# Side-chain changes in a minibinder against nucleoside-diphosphate kinase

Target, a nucleoside-diphosphate kinase from Alphaproteobacteria: MSRAFVREDDGSRPEAPPDIPVSAAPNLVTPRGLRLIEAEIARLDAAIDAADPEGEEAARLRRDLRYWNLRHATARLTHPKPEDPAAQFGSRVTYETEEGERRTVTITGEDEADPARGLLAYTAPVARALIGAEAGSSVTLTLGARQVELEIVAVETPPNDAPDA

Starting design, a 90-residue minibinder: GPMTEEEKRTLIELLRELVAAEGDPDAVRIAAARLNNFYGAIEDPEEAERFAEIEEAVLFGDPEKSFEEVARDMIAPLRRRLRELEEEMR

A model of the two together, with the target as the first chain:
């Protein structure tokens, strides 16, 4: 029998998990990033409504909702400037690796980040190195004890109302 | 300085959530975002460097990999880190 779903009926709620620490960086968000935060809040609200209010799942969901409400409340909707040729928050940067492979990354807010899809938080070391770069320049990354050189092939800053990927 | 016991327990929970999310891209994104924010909040440079190295491996990996393959490659070293932390927290 799993003890995960058994709770002693003494009128107490399960102990809530600790709050998730929040980044000290400014909470810059793209229009997509803001929509994702809002969607997560809506999902959590619905899940809480469906959960046993005295269960461990509800306690976890409420902890998560506090986190996302804070992200929403501190969100700073940031509109990148498409006319700026330098990589900035919201830019898509195409670079060429030492092996000659081309890669495209997008510089996003922390909550929109998804490295597997090439979405990098603007606070990440790689994104910091790319910010300010223009097409035709080189960027040197320090990776532990070694340095990696990237050639910047293109920098694009889509309009704020561009379709989601 | 080094993570506190509370921070280690929080990291363990966040890593468990990320590992459990494998195979669900939206769940992975949510779990990764919380993990990113955790690393932005702590003052343990050795632990922050471990996370940065994992992100760098994804960025410089094979560009022909699918999203699922890349996510798996990112999750594997984090699963190893989770096991290490669980063994430390006796």
């Amino acid at each position: 029998m799993s003890r995960a779903f058994v709770r002693e009926d003494d009128g107490s709620r399960p102990e809530a998990p600790p709050d998730i620490p929040v980044s000290a960086a400014p909470n810059l968000v793209t229009p997509r990033g803001l929509r994702l935060i809002e969607a997560e809040i809506a999902r959590l609200d619905a899940a809480i409504d469906a959960a046993d209010p005295e269960g461990e799942e509800a306690a976890r969901l409420r902890r998560d909702l506090r986190y996302w409400n804070l992200r929403h409340a501190t969100a700073r909707l940031t509109h990148p400037k498409p006319e700026d040729p330098a990589a900035q928050f919201g830019s898509r940067v195409t670079y060429e690796t030492e092996e000659g492979e081309r890669r495209t990354v997008t510089i996003t807010g922390e909550d929109e980040a998804d490295p597997a899809r090439g979405l990098l938080a603007y606070t990440a070391p790689v994104a910091r190195a790319l910010i300010g770069a223009e097409a035709g320049s080189s960027v040197t990354l320090t990776l532990g004890a070694r340095q990696v050189e990237l050639e910047i092939v293109a920098v694009e800053t889509p309009p704020n109302d561009a379709p989601d990927a | 300085g080094p993570m506190t016991e509370e921070e280690k327990r929080t990291l363990i929970e966040l890593l468990r959530e990320l590992v459990a999310a494998e195979g669900d891209p939206d769940a992975v994104r949510i779990a990764a975002a919380r993990l990113n924010n955790f690393y932005g909040a702590i003052e343990d440079p050795e632990e922050a460097e471990r996370f940065a190295e994992i992100e760098e491996a994804v960025l410089f990996g094979d560009p022909e990999k699918s999203f699922e393959e890349v996510a798996r490659d990112m999750i594997a070293p984090l699963r190893r880190r989770l096991r290490e932390l669980e063994e430390e927290m006796r």

The binder's first two helices meet the target loop around Pro21 and a helical surface bearing Arg63, Asp64 and Tyr67. Its third helix lies on a largely hydrophobic patch that includes target Tyr95, Val126 and Leu143, and its fourth reaches the target loop at Pro115 and Ala116.

All structures and outcomes here are computed predictions, and real binding may differ. Each candidate changes binder residues in the incumbent, the best design so far, and replaces it only if predicted to be better.

## 1. Val70→Trp

Val70, in helix 4, rests against target Ala116. Tryptophan here is expected to reduce affinity sharply. No reliable binding pose emerges, perhaps because the indole is too large to fit beside this loop.

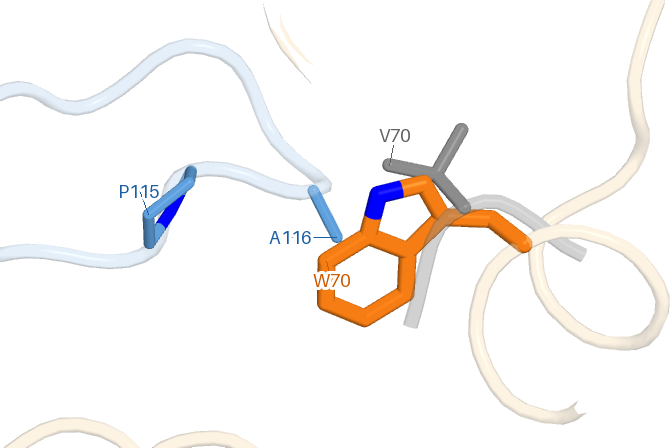
Val70→Trp beside target Pro115 and Ala116, with the old side chain gray, the new one orange and target residues blue. These views use one predicted model apiece and draw its polar contacts as dashes; only those that persist from model to model count as bonds in the text.

## 2. Glu56→Gln

Glu56, in helix 3, touches target Leu143. Predicted affinity is essentially unchanged, and the starting design stays. Gln56 keeps that contact and adds target Val126, suggesting that the negative charge is dispensable.

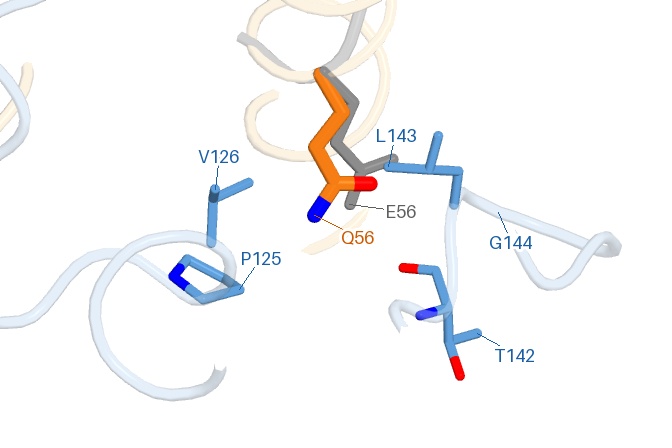
Glu56→Gln with target Pro125, Val126 and Leu143.

## 3. Phe38→Val

In helix 2, Phe38 lies against target Pro21. The change is expected to reduce affinity, and the complex cannot be modelled with confidence. Aromatic rings pair well with proline, and valine is probably too short to substitute.

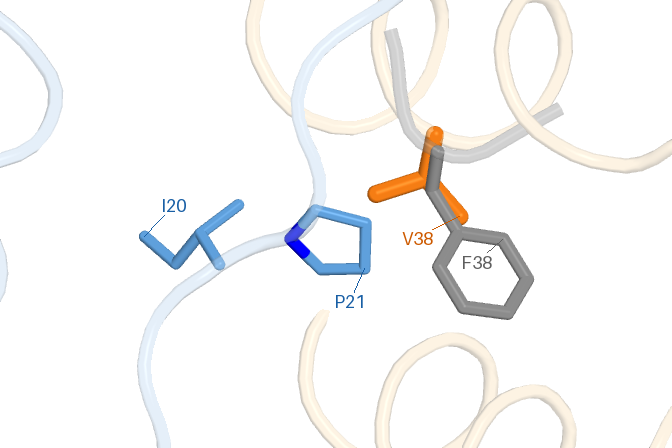
Phe38→Val beside target Ile20 and Pro21.

## 4. Ile30→Tyr/Phe60→Ile

Ile30, in helix 2, contacts target Glu40, while Phe60, in helix 3, sits among target Tyr95, Leu141, Leu143 and Leu150. A large reduction in affinity is expected. The binder's placement becomes uncertain, and neither change can be singled out.

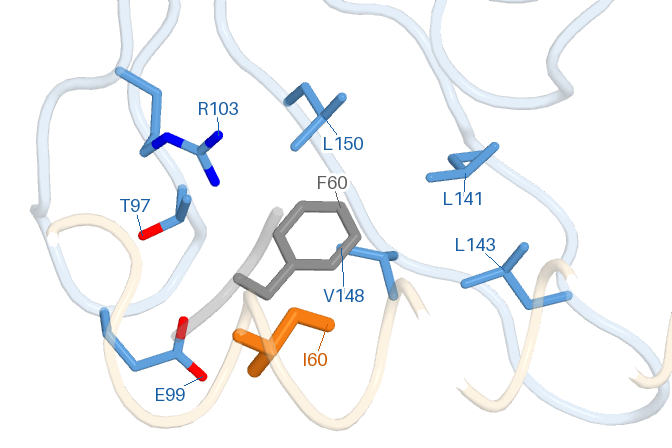
Phe60→Ile among target Leu141, Leu143, Val148 and Leu150.

## 5. Phe60→Leu

Here Phe60 alone changes, within the same hydrophobic patch. Leucine is expected to enhance affinity, and this candidate becomes the incumbent. Leu60 contacts target Val148 in place of the ring's partners. A smaller, flexible side chain may fit more easily, although the contacts do not explain the gain.

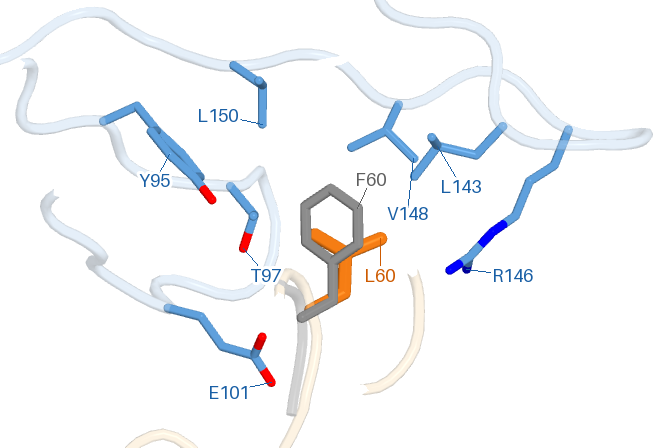
Phe60→Leu with target Tyr95, Leu143, Val148 and Leu150.

## 6. Phe38→Met/Glu55→Tyr

Phe38 covers target Pro21, and Glu55, in helix 3, touches target Pro115. Together the changes are expected to reduce affinity greatly, leaving no dependable pose. Losing the Phe38 ring may contribute, as in candidate 3, but so may the bulk of Tyr55.

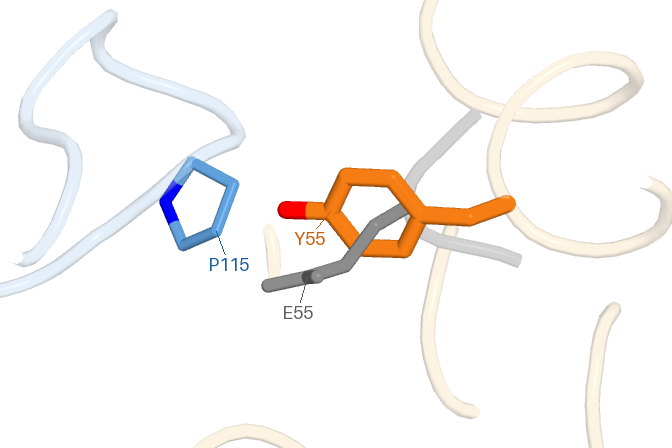
Glu55→Tyr next to target Pro115.

## 7. Arg34→Tyr

Arg34, in helix 2, forms a salt bridge with target Asp64 and leans on target Tyr67 and Trp68, but lies near the target's positive Arg63. Tyrosine is expected to enhance affinity substantially and is carried forward.

Tyr34 nestles among target Ile20, Asp64, Tyr67 and Trp68, hydrogen-bonding to Asp64 and Trp68. It likely succeeds by filling an aromatic pocket and satisfying its polar groups without charge repulsion.

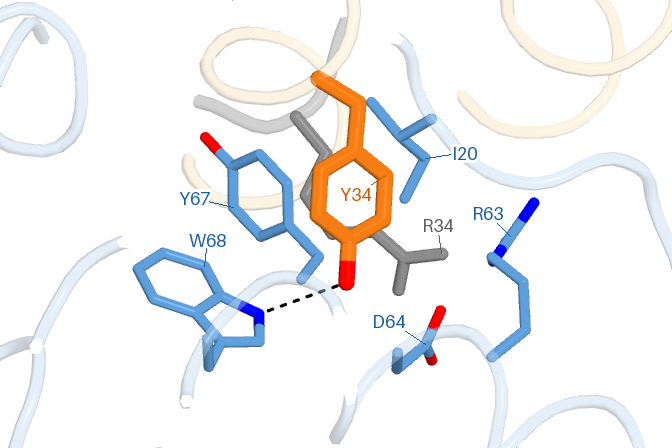
Arg34→Tyr among target Ile20, Arg63, Asp64, Tyr67 and Trp68.

## 8. Ala33→Phe/Glu56→Ile

Ala33, in helix 2, abuts target Asp111, and Glu56 now touches target Pro125, Val126 and Leu143. Expected affinity falls steeply, and no credible complex results. Phenylalanine may overfill the space beside Asp111, though its effect cannot be separated from that of Ile56.

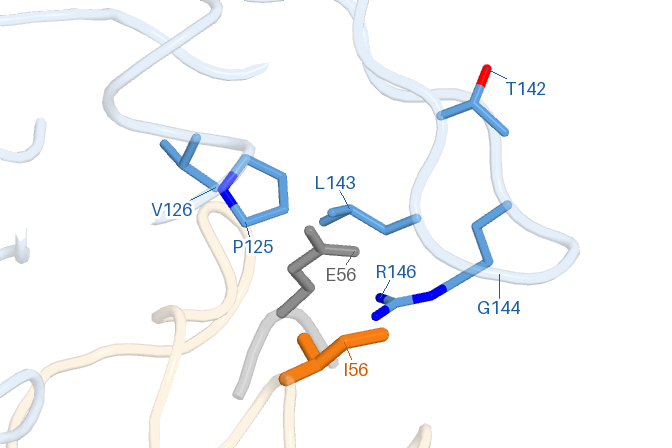
Glu56→Ile with target Pro125, Val126 and Leu143.

## 9. Glu56→Arg/Leu60→Gly

Glu56 has the same neighbors, while Leu60 rests on target Tyr95 and Leu143. This pair is expected to reduce affinity. Arg56 retains target Leu143 but approaches target Arg146, and Gly60 only grazes target Glu101 and Arg103. Repulsion and lost hydrophobic packing are both plausible causes.

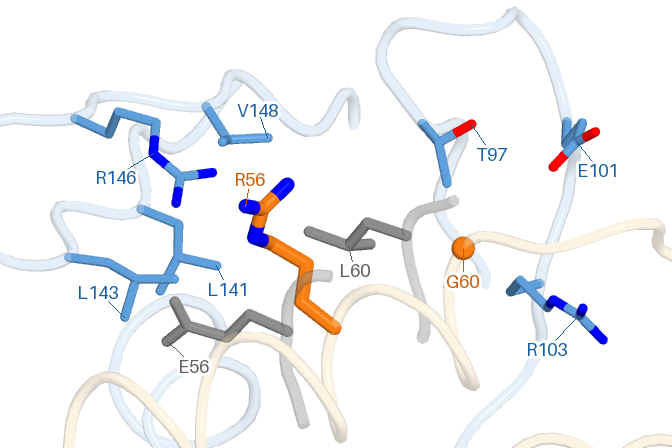
Glu56→Arg/Leu60→Gly near target Glu101, Arg103, Leu143 and Arg146.

## 10. Ala32→Tyr/Glu55→Gln

Neither Ala32, in helix 2, nor Glu55 consistently touches the target in the incumbent. The candidate is expected to enhance affinity, so both changes are kept. Tyr32 lies against target Pro115, Gln55 skims the surface around target Pro125, and the backbone of binder Leu59 gains a hydrogen bond to target Tyr95. The ring–proline contact may help, but neither change is tested alone.

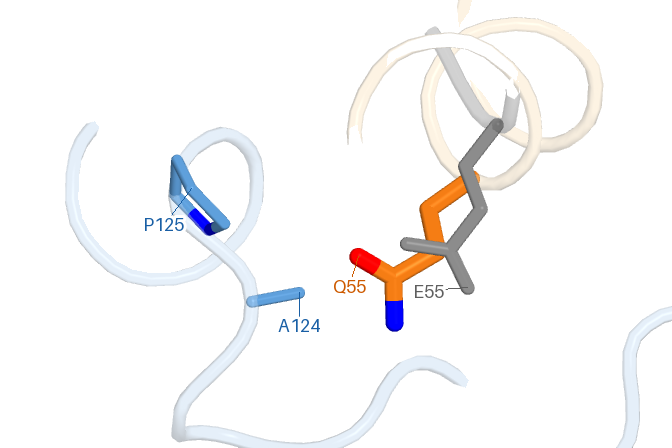
Glu55→Gln beside target Ala124 and Pro125.

## 11. Tyr32→Gln/Tyr34→Glu

Tyr32 contacts target Pro115, and Tyr34 occupies the pocket at target Asp64 and Trp68. Replacing both is expected to reduce affinity severely. Gln32 scarcely reaches its loop, while Glu34 keeps a hydrogen bond to Trp68 but puts negative charge beside Asp64. That repulsion probably compounds the loss of aromatic packing.

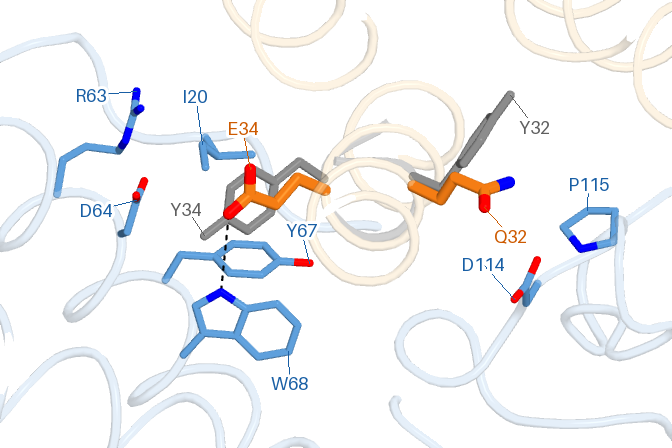
Tyr32→Gln/Tyr34→Glu with target Asp64, Tyr67, Trp68 and Pro115.

## 12. Tyr32→Thr/Asp62→Gln

Tyr32 sits on target Pro115, and Asp62, in the loop after helix 3, makes a backbone hydrogen bond to target Arg103. Much lower affinity is expected, with no trustworthy pose. Threonine may fall short of the proline, or Gln62 may reshape the binder's loop.

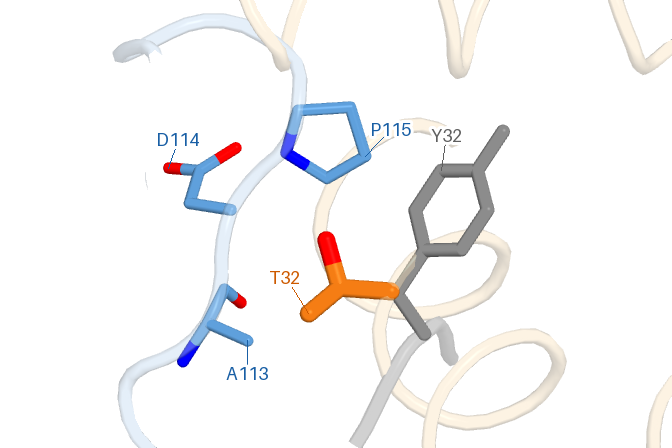
Tyr32→Thr, overlaid on the incumbent's pose, beside target Ala113, Asp114 and Pro115.

## 13. Leu59→Ala/Ala71→Val

Leu59, in helix 3, contacts target Tyr95, Val105, Val126 and Leu150, and its backbone hydrogen-bonds to Tyr95. Ala71, in helix 4, touches target Pro115 and Ala116. Affinity is expected to hold roughly steady, and the incumbent remains. Ala59 preserves the hydrogen bond and meets target Leu120 and Val126, while Val71 brushes target Ala116. A large side chain at position 59 seems unnecessary.

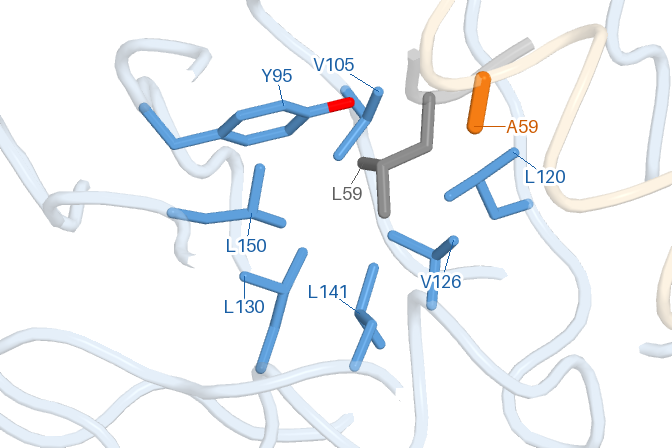
Leu59→Ala among target Tyr95, Val105, Leu120 and Val126.

## 14. Glu56→Ala

In this incumbent, Glu56 touches target Val126 and Leu143 and forms a salt bridge with target Arg146. The change makes little difference to predicted affinity and is not adopted. Ala56 keeps only the Leu143 contact, implying that the salt bridge contributes little.

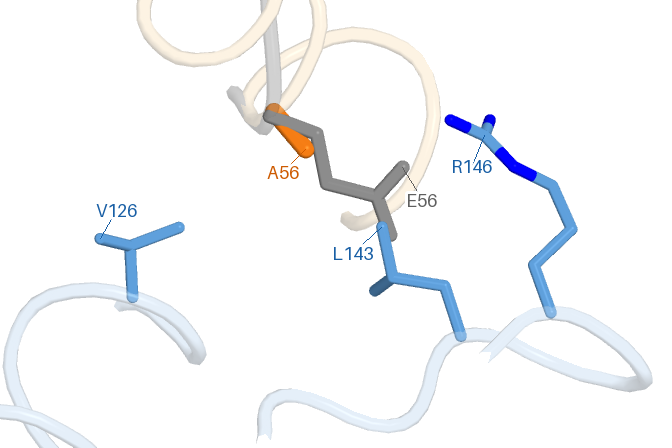
Glu56→Ala with target Val126, Leu143 and Arg146.

## 15. Asn37→Val

Asn37, in helix 2, hydrogen-bonds to target Tyr67, Arg71, Asp111 and the Ser23 backbone. Valine is expected to reduce affinity drastically. It fits against target Val22, Tyr67 and Glu110 but makes none of those bonds, and binder Asn36 and Gly40 lose theirs to the target backbone. The amide probably anchors a polar network that packing cannot replace.

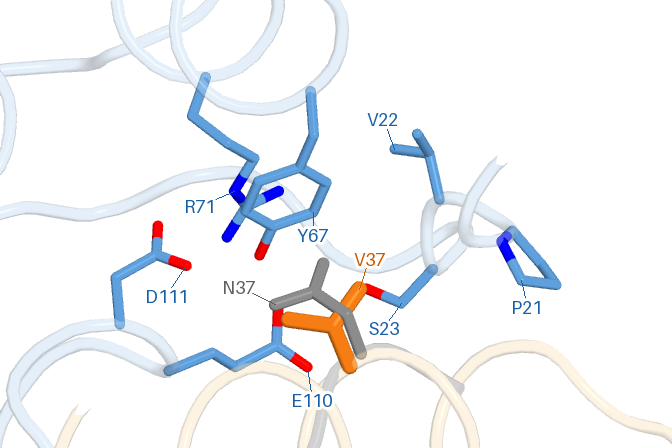
Asn37→Val among target Ser23, Tyr67, Arg71 and Asp111.

## 16. Leu59→Ala/Phe67→Pro

Leu59 occupies the patch around target Tyr95, while Phe67, in helix 4, spans target Arg103, Val105 and Ala116 through Gly118. Enhanced affinity is expected, making this the new incumbent.

The Ala59 backbone hydrogen-bonds to target Tyr95 and Arg103, and Pro67 touches only target Ala116. Binder Gln55, Pro63 and Val70 gain contacts with target Pro125, Arg103 and Ala116, respectively. Smaller side chains may let this region settle differently. Candidate 13 hints that proline matters, but neither change is isolated.

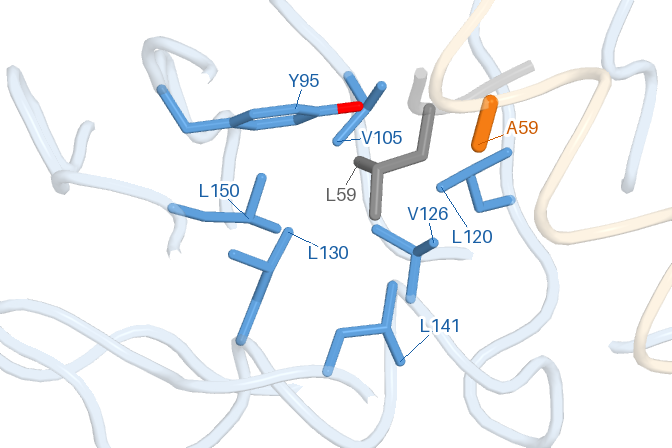
Leu59→Ala with target Tyr95, Leu120, Val126 and Leu150.

## 17. Tyr34→Ala/Gln55→Glu

Tyr34 fills the pocket beside target Trp68, and Gln55 rests on target Pro125. The changes are expected to reduce affinity and are set aside. Ala34 reaches only target Ile20, and Glu55 hardly meets the target. The emptied pocket is a likely cause, although Glu55 may share responsibility.

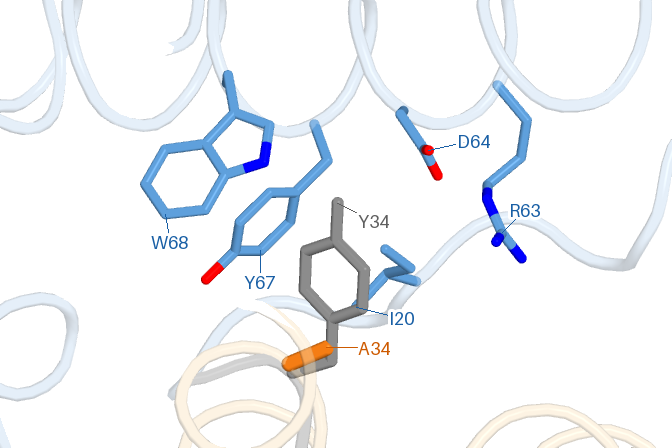
Tyr34→Ala among target Ile20, Asp64, Tyr67 and Trp68.

## The resulting design and the target's preferences

Candidate 16 is the best overall, with much higher predicted affinity than the starting design. It carries Ala32→Tyr/Arg34→Tyr/Glu55→Gln/Leu59→Ala/Phe60→Leu/Phe67→Pro.

Its sequence: GPMTEEEKRTLIELLRELVAAEGDPDAVRIAYAYLNNFYGAIEDPEEAERFAEIQEAVALGDPEKSPEEVARDMIAPLRRRLRELEEEMR

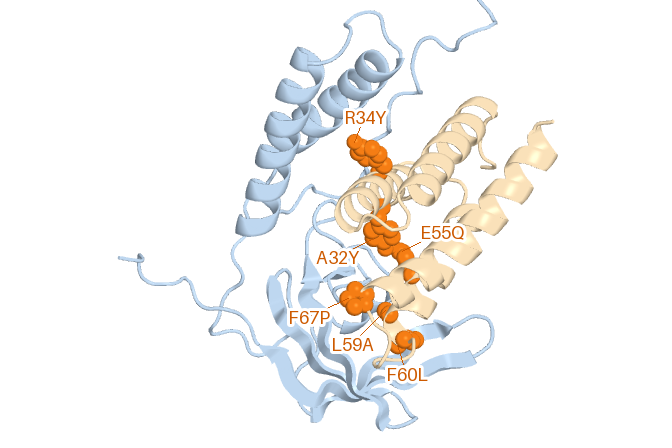
The final complex, with the target pale blue, the binder pale orange and side chains that differ from the start as orange spheres.

The predictions favor an interface anchored by binder helix 2: tyrosine at 34 for the target's Asp64–Tyr67–Trp68 pocket, asparagine at 37 for the hydrogen-bond network, and phenylalanine at 38 against target Pro21. In helix 3, they prefer leucine to phenylalanine at 60. Tyr32 with Gln55, and Ala59 with Pro67, are favored as pairs, while position 56 accepts glutamate, glutamine or alanine.

They disfavor valine at 37 or 38 and a bulky tryptophan at 70. Less directly, paired changes argue against a large ring at 33, glycine at 60, and removing the rings at 32 or 34. Charge of either sign appears best avoided at 34, where target Arg63 and Asp64 lie side by side.